The target is pyrimidine/purine nucleoside phosphorylase from Geobacter sulfurreducens.

Target sequence: MSEFTNVTIIREANVYFDGGVVSRTVVFPDGTKKTLGIMQPGEYTFTTGAPEIMEILSGELDLKLPGSDAWNRVGGGESFDVPANSSFTMKVLSLTDYCCSFLG

Starting nanobody, numbered sequentially along the chain: EVQLVESGGGLVQPGRSLTLSCAASGFAVRDYGMGWYRQAPGKQRELVAAISNGGTIYADSVKGRFTISRDNAKNSIYLQMNSLRPEDTALYYCAREDSHDEPGLEVWGQGTQVTVSS

All structures and binding outcomes here were computed, not measured.

## Trial 1: E97L

For the E97L variant, predicted affinity rose relative to the starting design. In the binder's CDR3, glutamate had rested against target T45 and T47. Leucine kept the T47 contact, while binder framework residue L47 picked up target T45. A nonpolar side chain probably suited the threonine methyl groups better than a partly buried charge. This variant became the running best.

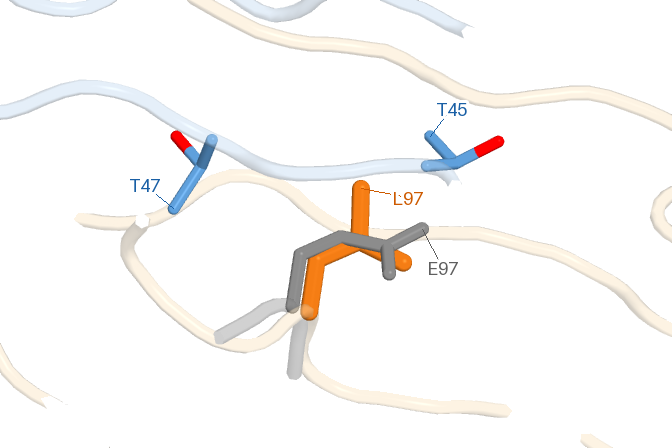
E97L beside target T45 and T47, with the old side chain in gray, the new one in orange and target residues in blue. The close-ups each come from a single predicted structure, whose polar contacts are dashed; the text counts only contacts that most of the models share.

## Trial 2: G33A

The computed verdict on G33A was greatly reduced binding. This CDR1 glycine had only grazed target T47. Alanine pressed against that threonine, and binder L97 reached target T45. The added contacts did not explain the loss, though there may have been too little room for even a methyl group.

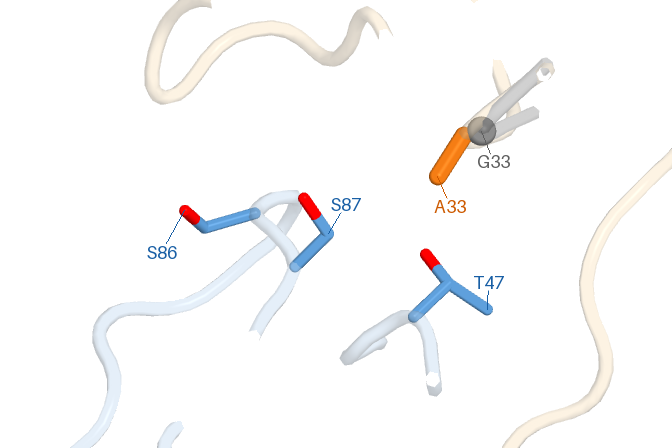
G33A with target T47, S86 and S87.

## Trial 3: G55A

For the G55A variant, predicted binding strength shrank sharply. Alanine settled against target P66, which the CDR2 glycine had only brushed. Although hydrogen bonds formed elsewhere, binder N53 and G54 lost their backbone bonds to target N85, and binder I57 left target K64. The loop may have needed a backbone shape that glycine adopts more easily.

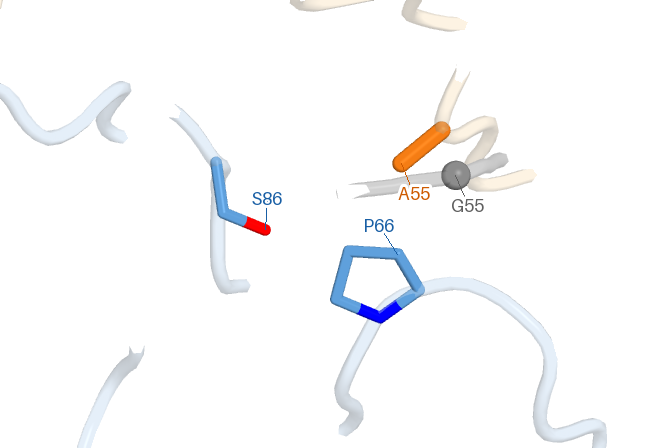
G55A near target P66 and S86.

## Trial 4: G54Y

G54Y left modelled affinity much diminished versus the running best. Tyrosine lay against target P83 and S86, but the glycine's backbone hydrogen bond with target N85 disappeared, as did the packing of binder N53 on that residue. Fitting the bulky ring seems to have pulled CDR2 out of position.

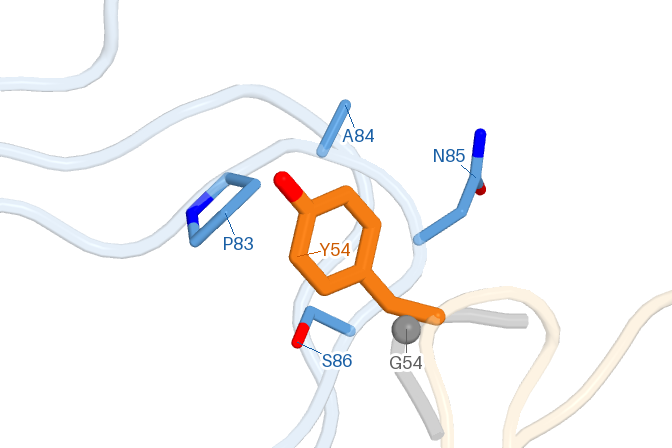
G54Y alongside target P83, A84, N85 and S86.

## Trial 5: H100E

With H100E, predicted affinity fell far below the running best. The CDR3 histidine had nestled among target F46, E52, M54, F88, Y98 and C100, hydrogen bonding to E52 and Y98. The variant could not be placed reliably, so its contacts were unknown. A carboxylate would plausibly be unwelcome in a largely hydrophobic pocket already holding an acid.

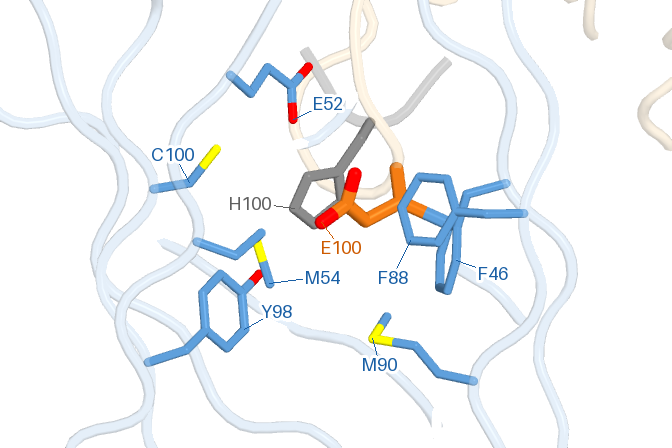
H100E among target F46, E52, M54, F88 and Y98.

## Trial 6: I57V

The verdict on I57V was a large drop in expected binding. In CDR2, isoleucine had spanned target K64, L65, P66, S87 and F88, whereas valine reached only P66. Binder N53 also came off target N85. Conservative as the edit looked, the extra carbon was apparently needed to fill this patch.

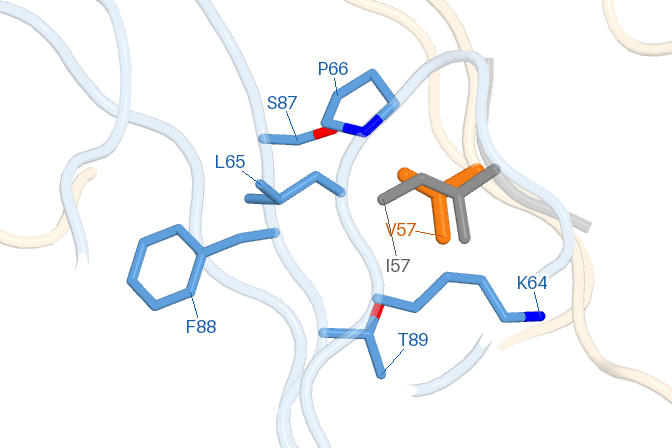
I57V with target K64, L65, P66, S87 and F88.

## Trial 7: D101H

For the D101H variant, computed binding strength persisted at about the same level. Both residues leaned on target F102 from CDR3. Histidine removed a negative charge near target E52 but gave up a hydrogen bond to the backbone of target A50, and the effects may have cancelled. The edit was not kept.

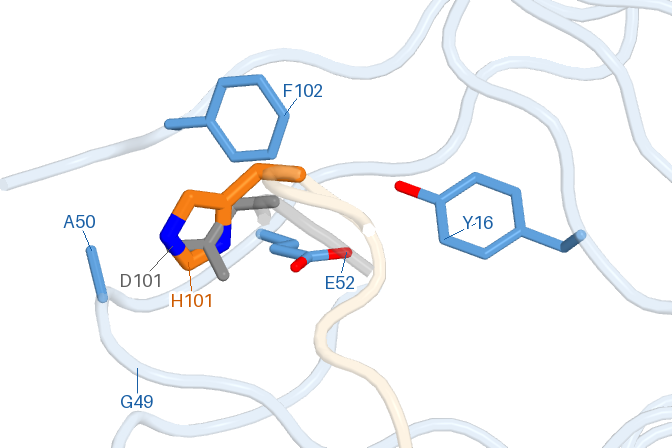
D101H near target A50, E52 and F102.

## Trial 8: G33L

G33L left predicted affinity severely diminished. Where glycine had skimmed target T47, leucine gave no dependable model of the complex. Together with the alanine result, this suggested that the binder sat too close to the target here to accept a side chain.

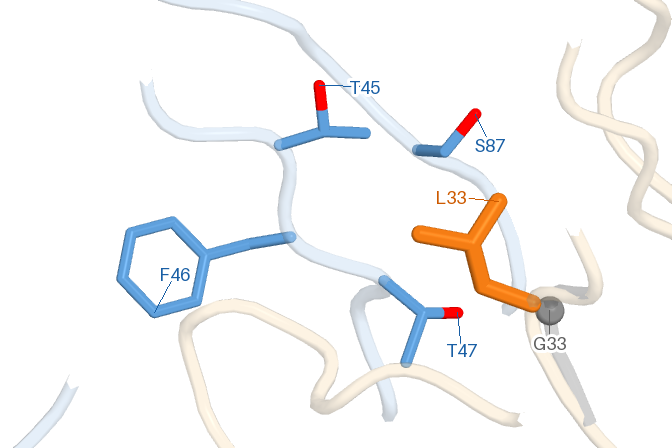
G33L laid onto the earlier design's pose, with target T45, F46, T47 and S87.

## Trial 9: P103V

For the P103V variant, modelled affinity fell steeply. Proline had held this part of CDR3 against target N14 and Y16, and with valine the binding arrangement became uncertain. Since valine is also small and nonpolar, the missing ingredient may have been proline's ring shape or its restraint on the backbone.

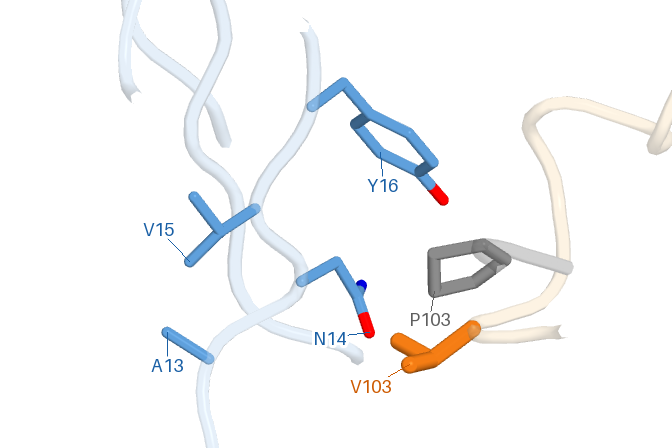
P103V beside target A13, N14, V15 and Y16.

## Trial 10: S52H and G54T

The predicted verdict on S52H with G54T was much weaker binding. In CDR2, S52 had touched target S86 and hydrogen bonded to target S87, while G54 had paired with the backbone of target N85. No trustworthy pose emerged for the variant. Crowding was a reasonable guess, but neither edit could be blamed alone.

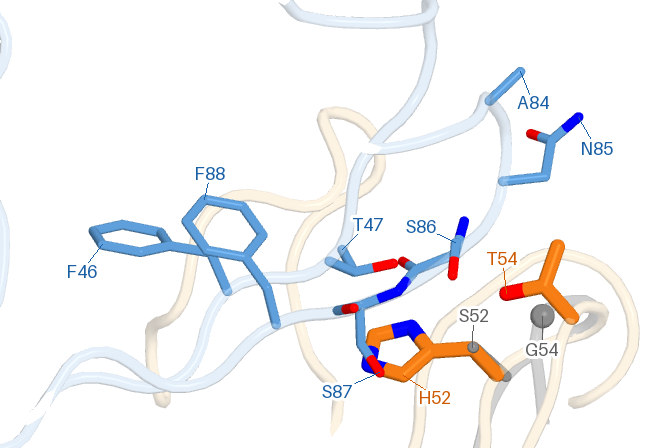
S52H and G54T laid onto the earlier design's pose, near target N85, S86 and S87.

## Trial 11: A59Y

For the A59Y variant, expected binding strength shrank. This CDR2 alanine had made only glancing contact with target K64, and tyrosine reached target E43 instead. No other contact was lost, so the contacts offered no clear reason for the decline.

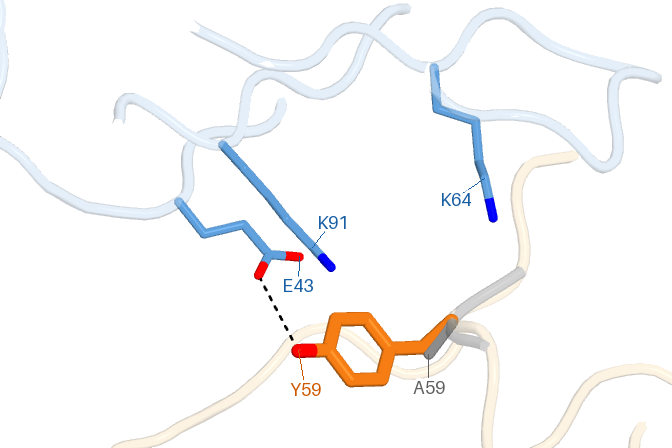
A59Y with target E43, K64 and K91.

## Trial 12: S52G

After S52G, computed affinity stood far below the running best. Serine's packing on target S86 and hydrogen bonding to target S87 vanished, leaving glycine in faint contact with target N85. The small hydroxyl side chain had probably helped fasten CDR2 to this polar stretch.

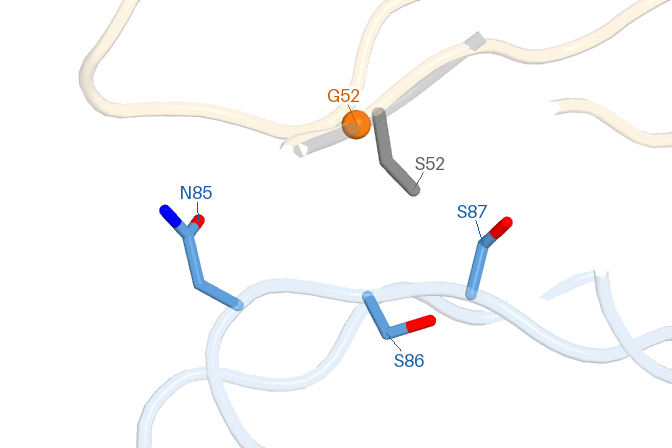
S52G beside target N85, S86 and S87.

## Trial 13: S52R and E102D

With S52R and E102D together, predicted affinity fell heavily. Binder S52 had fitted against target S86 and S87, while E102 in CDR3 had scarcely met target Y16. The variant's placement was too uncertain to interpret. Arginine in the serine's small space was the likelier culprit, although the edits were not separated.

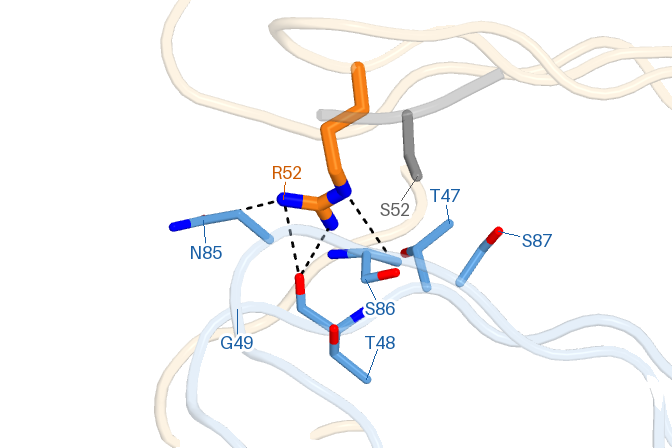
S52R with target T47, N85, S86 and S87.

## Trial 14: D98P

The modelled verdict on D98P was improved binding. Proline preserved this CDR3 position's backbone hydrogen bond with target T47 and extended its packing from target Y16 to F17 and F46. Its nonpolar ring probably suited those aromatics better than aspartate had.

Nearby, binder L97 reached target T45 and binder E106 bonded to the backbone of target F17. In exchange, binder H100 and P103 lost contacts with target Y16, and binder N53 eased off target N85. D98P joined E97L in the running best.

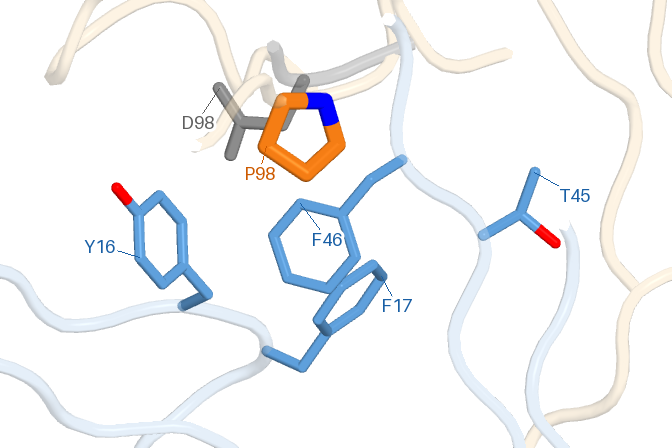
D98P with target Y16, F17, T45 and F46.

## Trial 15: N53R and D101E

For the variant with N53R and D101E, predicted binding strength grew. Arginine lay against target N85, which asparagine had hardly reached. Glutamate kept aspartate's contacts with target A50 and F102 but lost a backbone hydrogen bond to target K33, while binder H100 gained a bond to target Y98. Longer reach at either position could have helped, and neither edit was tested alone. Both were carried forward.

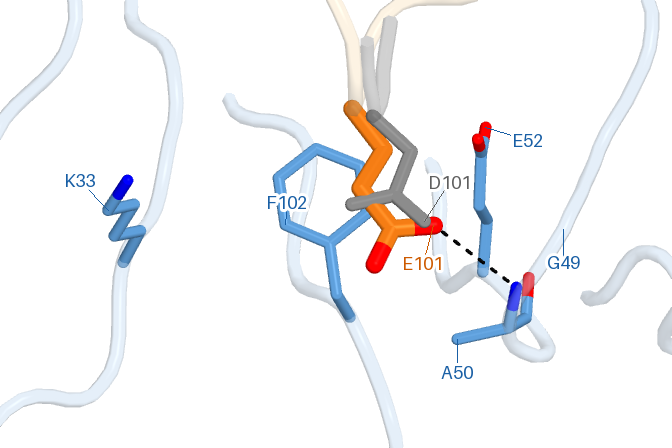
D101E near target K33, A50, E52 and F102.

## Trial 16: S52L

S52L left expected affinity greatly diminished. Leucine lost serine's packing on target S86 and only skirted target T47 and S87. Binder R53 and G54 let go of target N85, and binder T56 lost its backbone bond with target G67. The larger side chain appeared to pry CDR2 away, and new contacts elsewhere did not compensate.

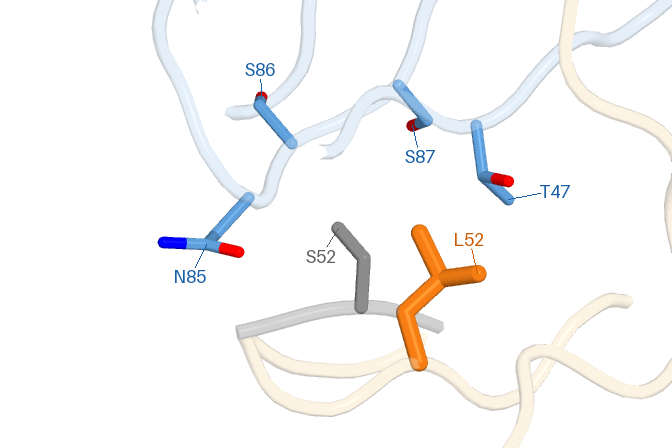
S52L alongside target T47, N85, S86 and S87.

## Trial 17: G54S and P98T

With G54S and P98T, computed affinity stayed roughly level. Serine retained the backbone pairing with target N85 and added hydrogen bonds to N85 and S86, while threonine reproduced proline's contacts. Other contacts shifted both ways: binder P103 regained target Y16, for example, but binder I57 lost target T89. Gains and losses may have balanced, and neither edit was kept.

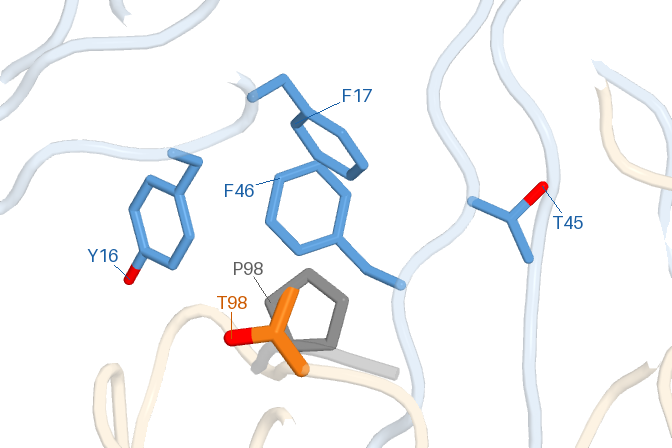
P98T beside target Y16, F17, T45 and F46.

## Trial 18: G54N

The verdict on G54N was essentially unchanged predicted binding. Asparagine kept the backbone bond with target N85, touched N85 and S86, and bonded to the backbone of target A84. Binder I57 again lost target T89. Unlike tyrosine, a modest polar residue seemed to fit, but it brought no net benefit and glycine stayed.

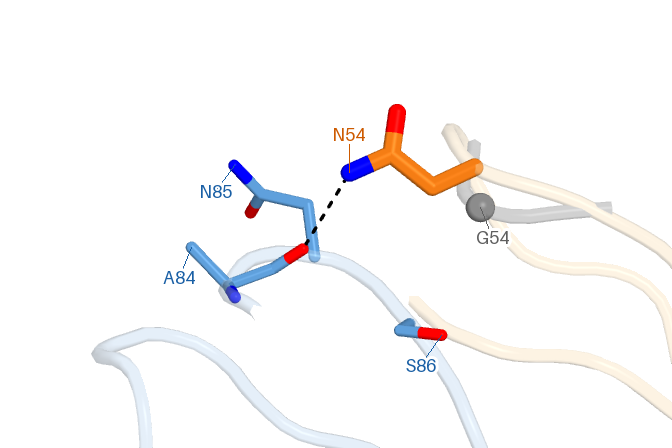
G54N with target A84, N85 and S86.

## Trial 19: S99V and H100W

For the variant with S99V and H100W, modelled binding strength shrank drastically. Valine traded serine's contacts with target Y16 and T47 for target T48. Tryptophan reached target V21, V82 and M90 but lost histidine's contacts with target E52 and F102 and its hydrogen bond to target Y98. CDR2 also slipped from target N85 and S86. The bigger ring may have shifted the binder, though valine could have contributed.

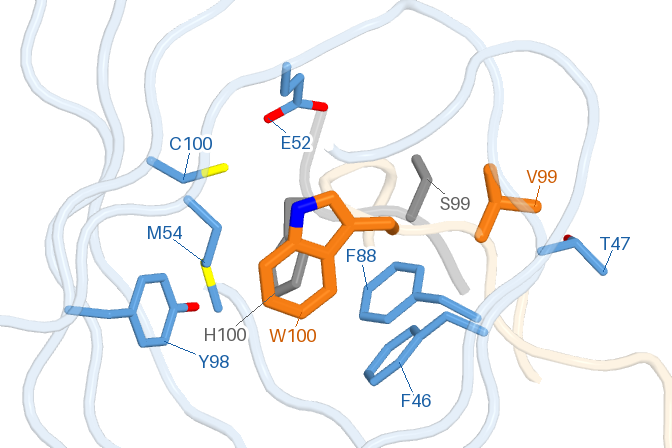
H100W and S99V among target F46, T47, E52, M54, F88 and Y98.

## What the predictions favor

The overall best design came from trial 15. It carried N53R, E97L, D98P and D101E, had a confidently modelled interface, and was predicted to bind far better than the start.

Final sequence: EVQLVESGGGLVQPGRSLTLSCAASGFAVRDYGMGWYRQAPGKQRELVAAISRGGTIYADSVKGRFTISRDNAKNSIYLQMNSLRPEDTALYYCARLPSHEEPGLEVWGQGTQVTVSS

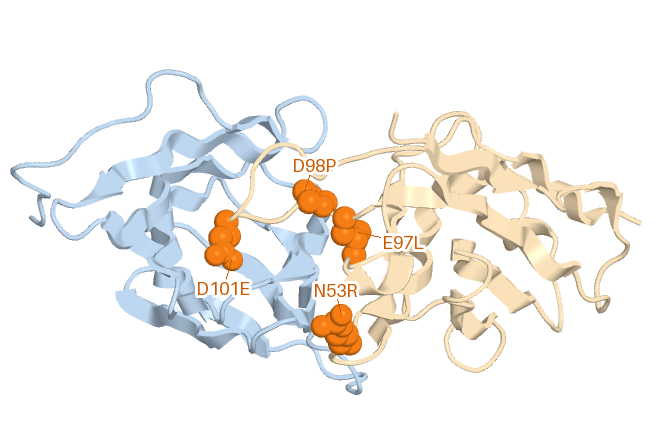
The whole final complex, with the target in pale blue, the binder in pale orange and side chains that differ from the start as orange spheres.

In CDR3, the predictions favor uncharged side chains against the target's strands: leucine at binder position 97 on target T45 and T47, and proline at 98 on target Y16, F17 and F46. Threonine may also serve at 98, though it was only tried alongside another edit. Binder H100 suits the pocket around target F46, E52 and Y98, probably because it combines a modest ring with hydrogen bonding. Binder P103 is worth keeping, while position 101 is more tolerant. Glutamate there and arginine at 53 are supported only as a pair.

In CDR2, they favor a small hydroxyl at binder position 52, the full length of isoleucine at 57, and a backbone able to pair with target N85 and G67. Glycine is preferred at binder position 55 and at 33 in CDR1, while 54 also accepts a modest polar residue. The binder changes to avoid are added bulk at 33, 52 or 55, removal of the serine side chain at 52, tyrosine at 54 or 59, a shorter residue at 57 and an acid at 100.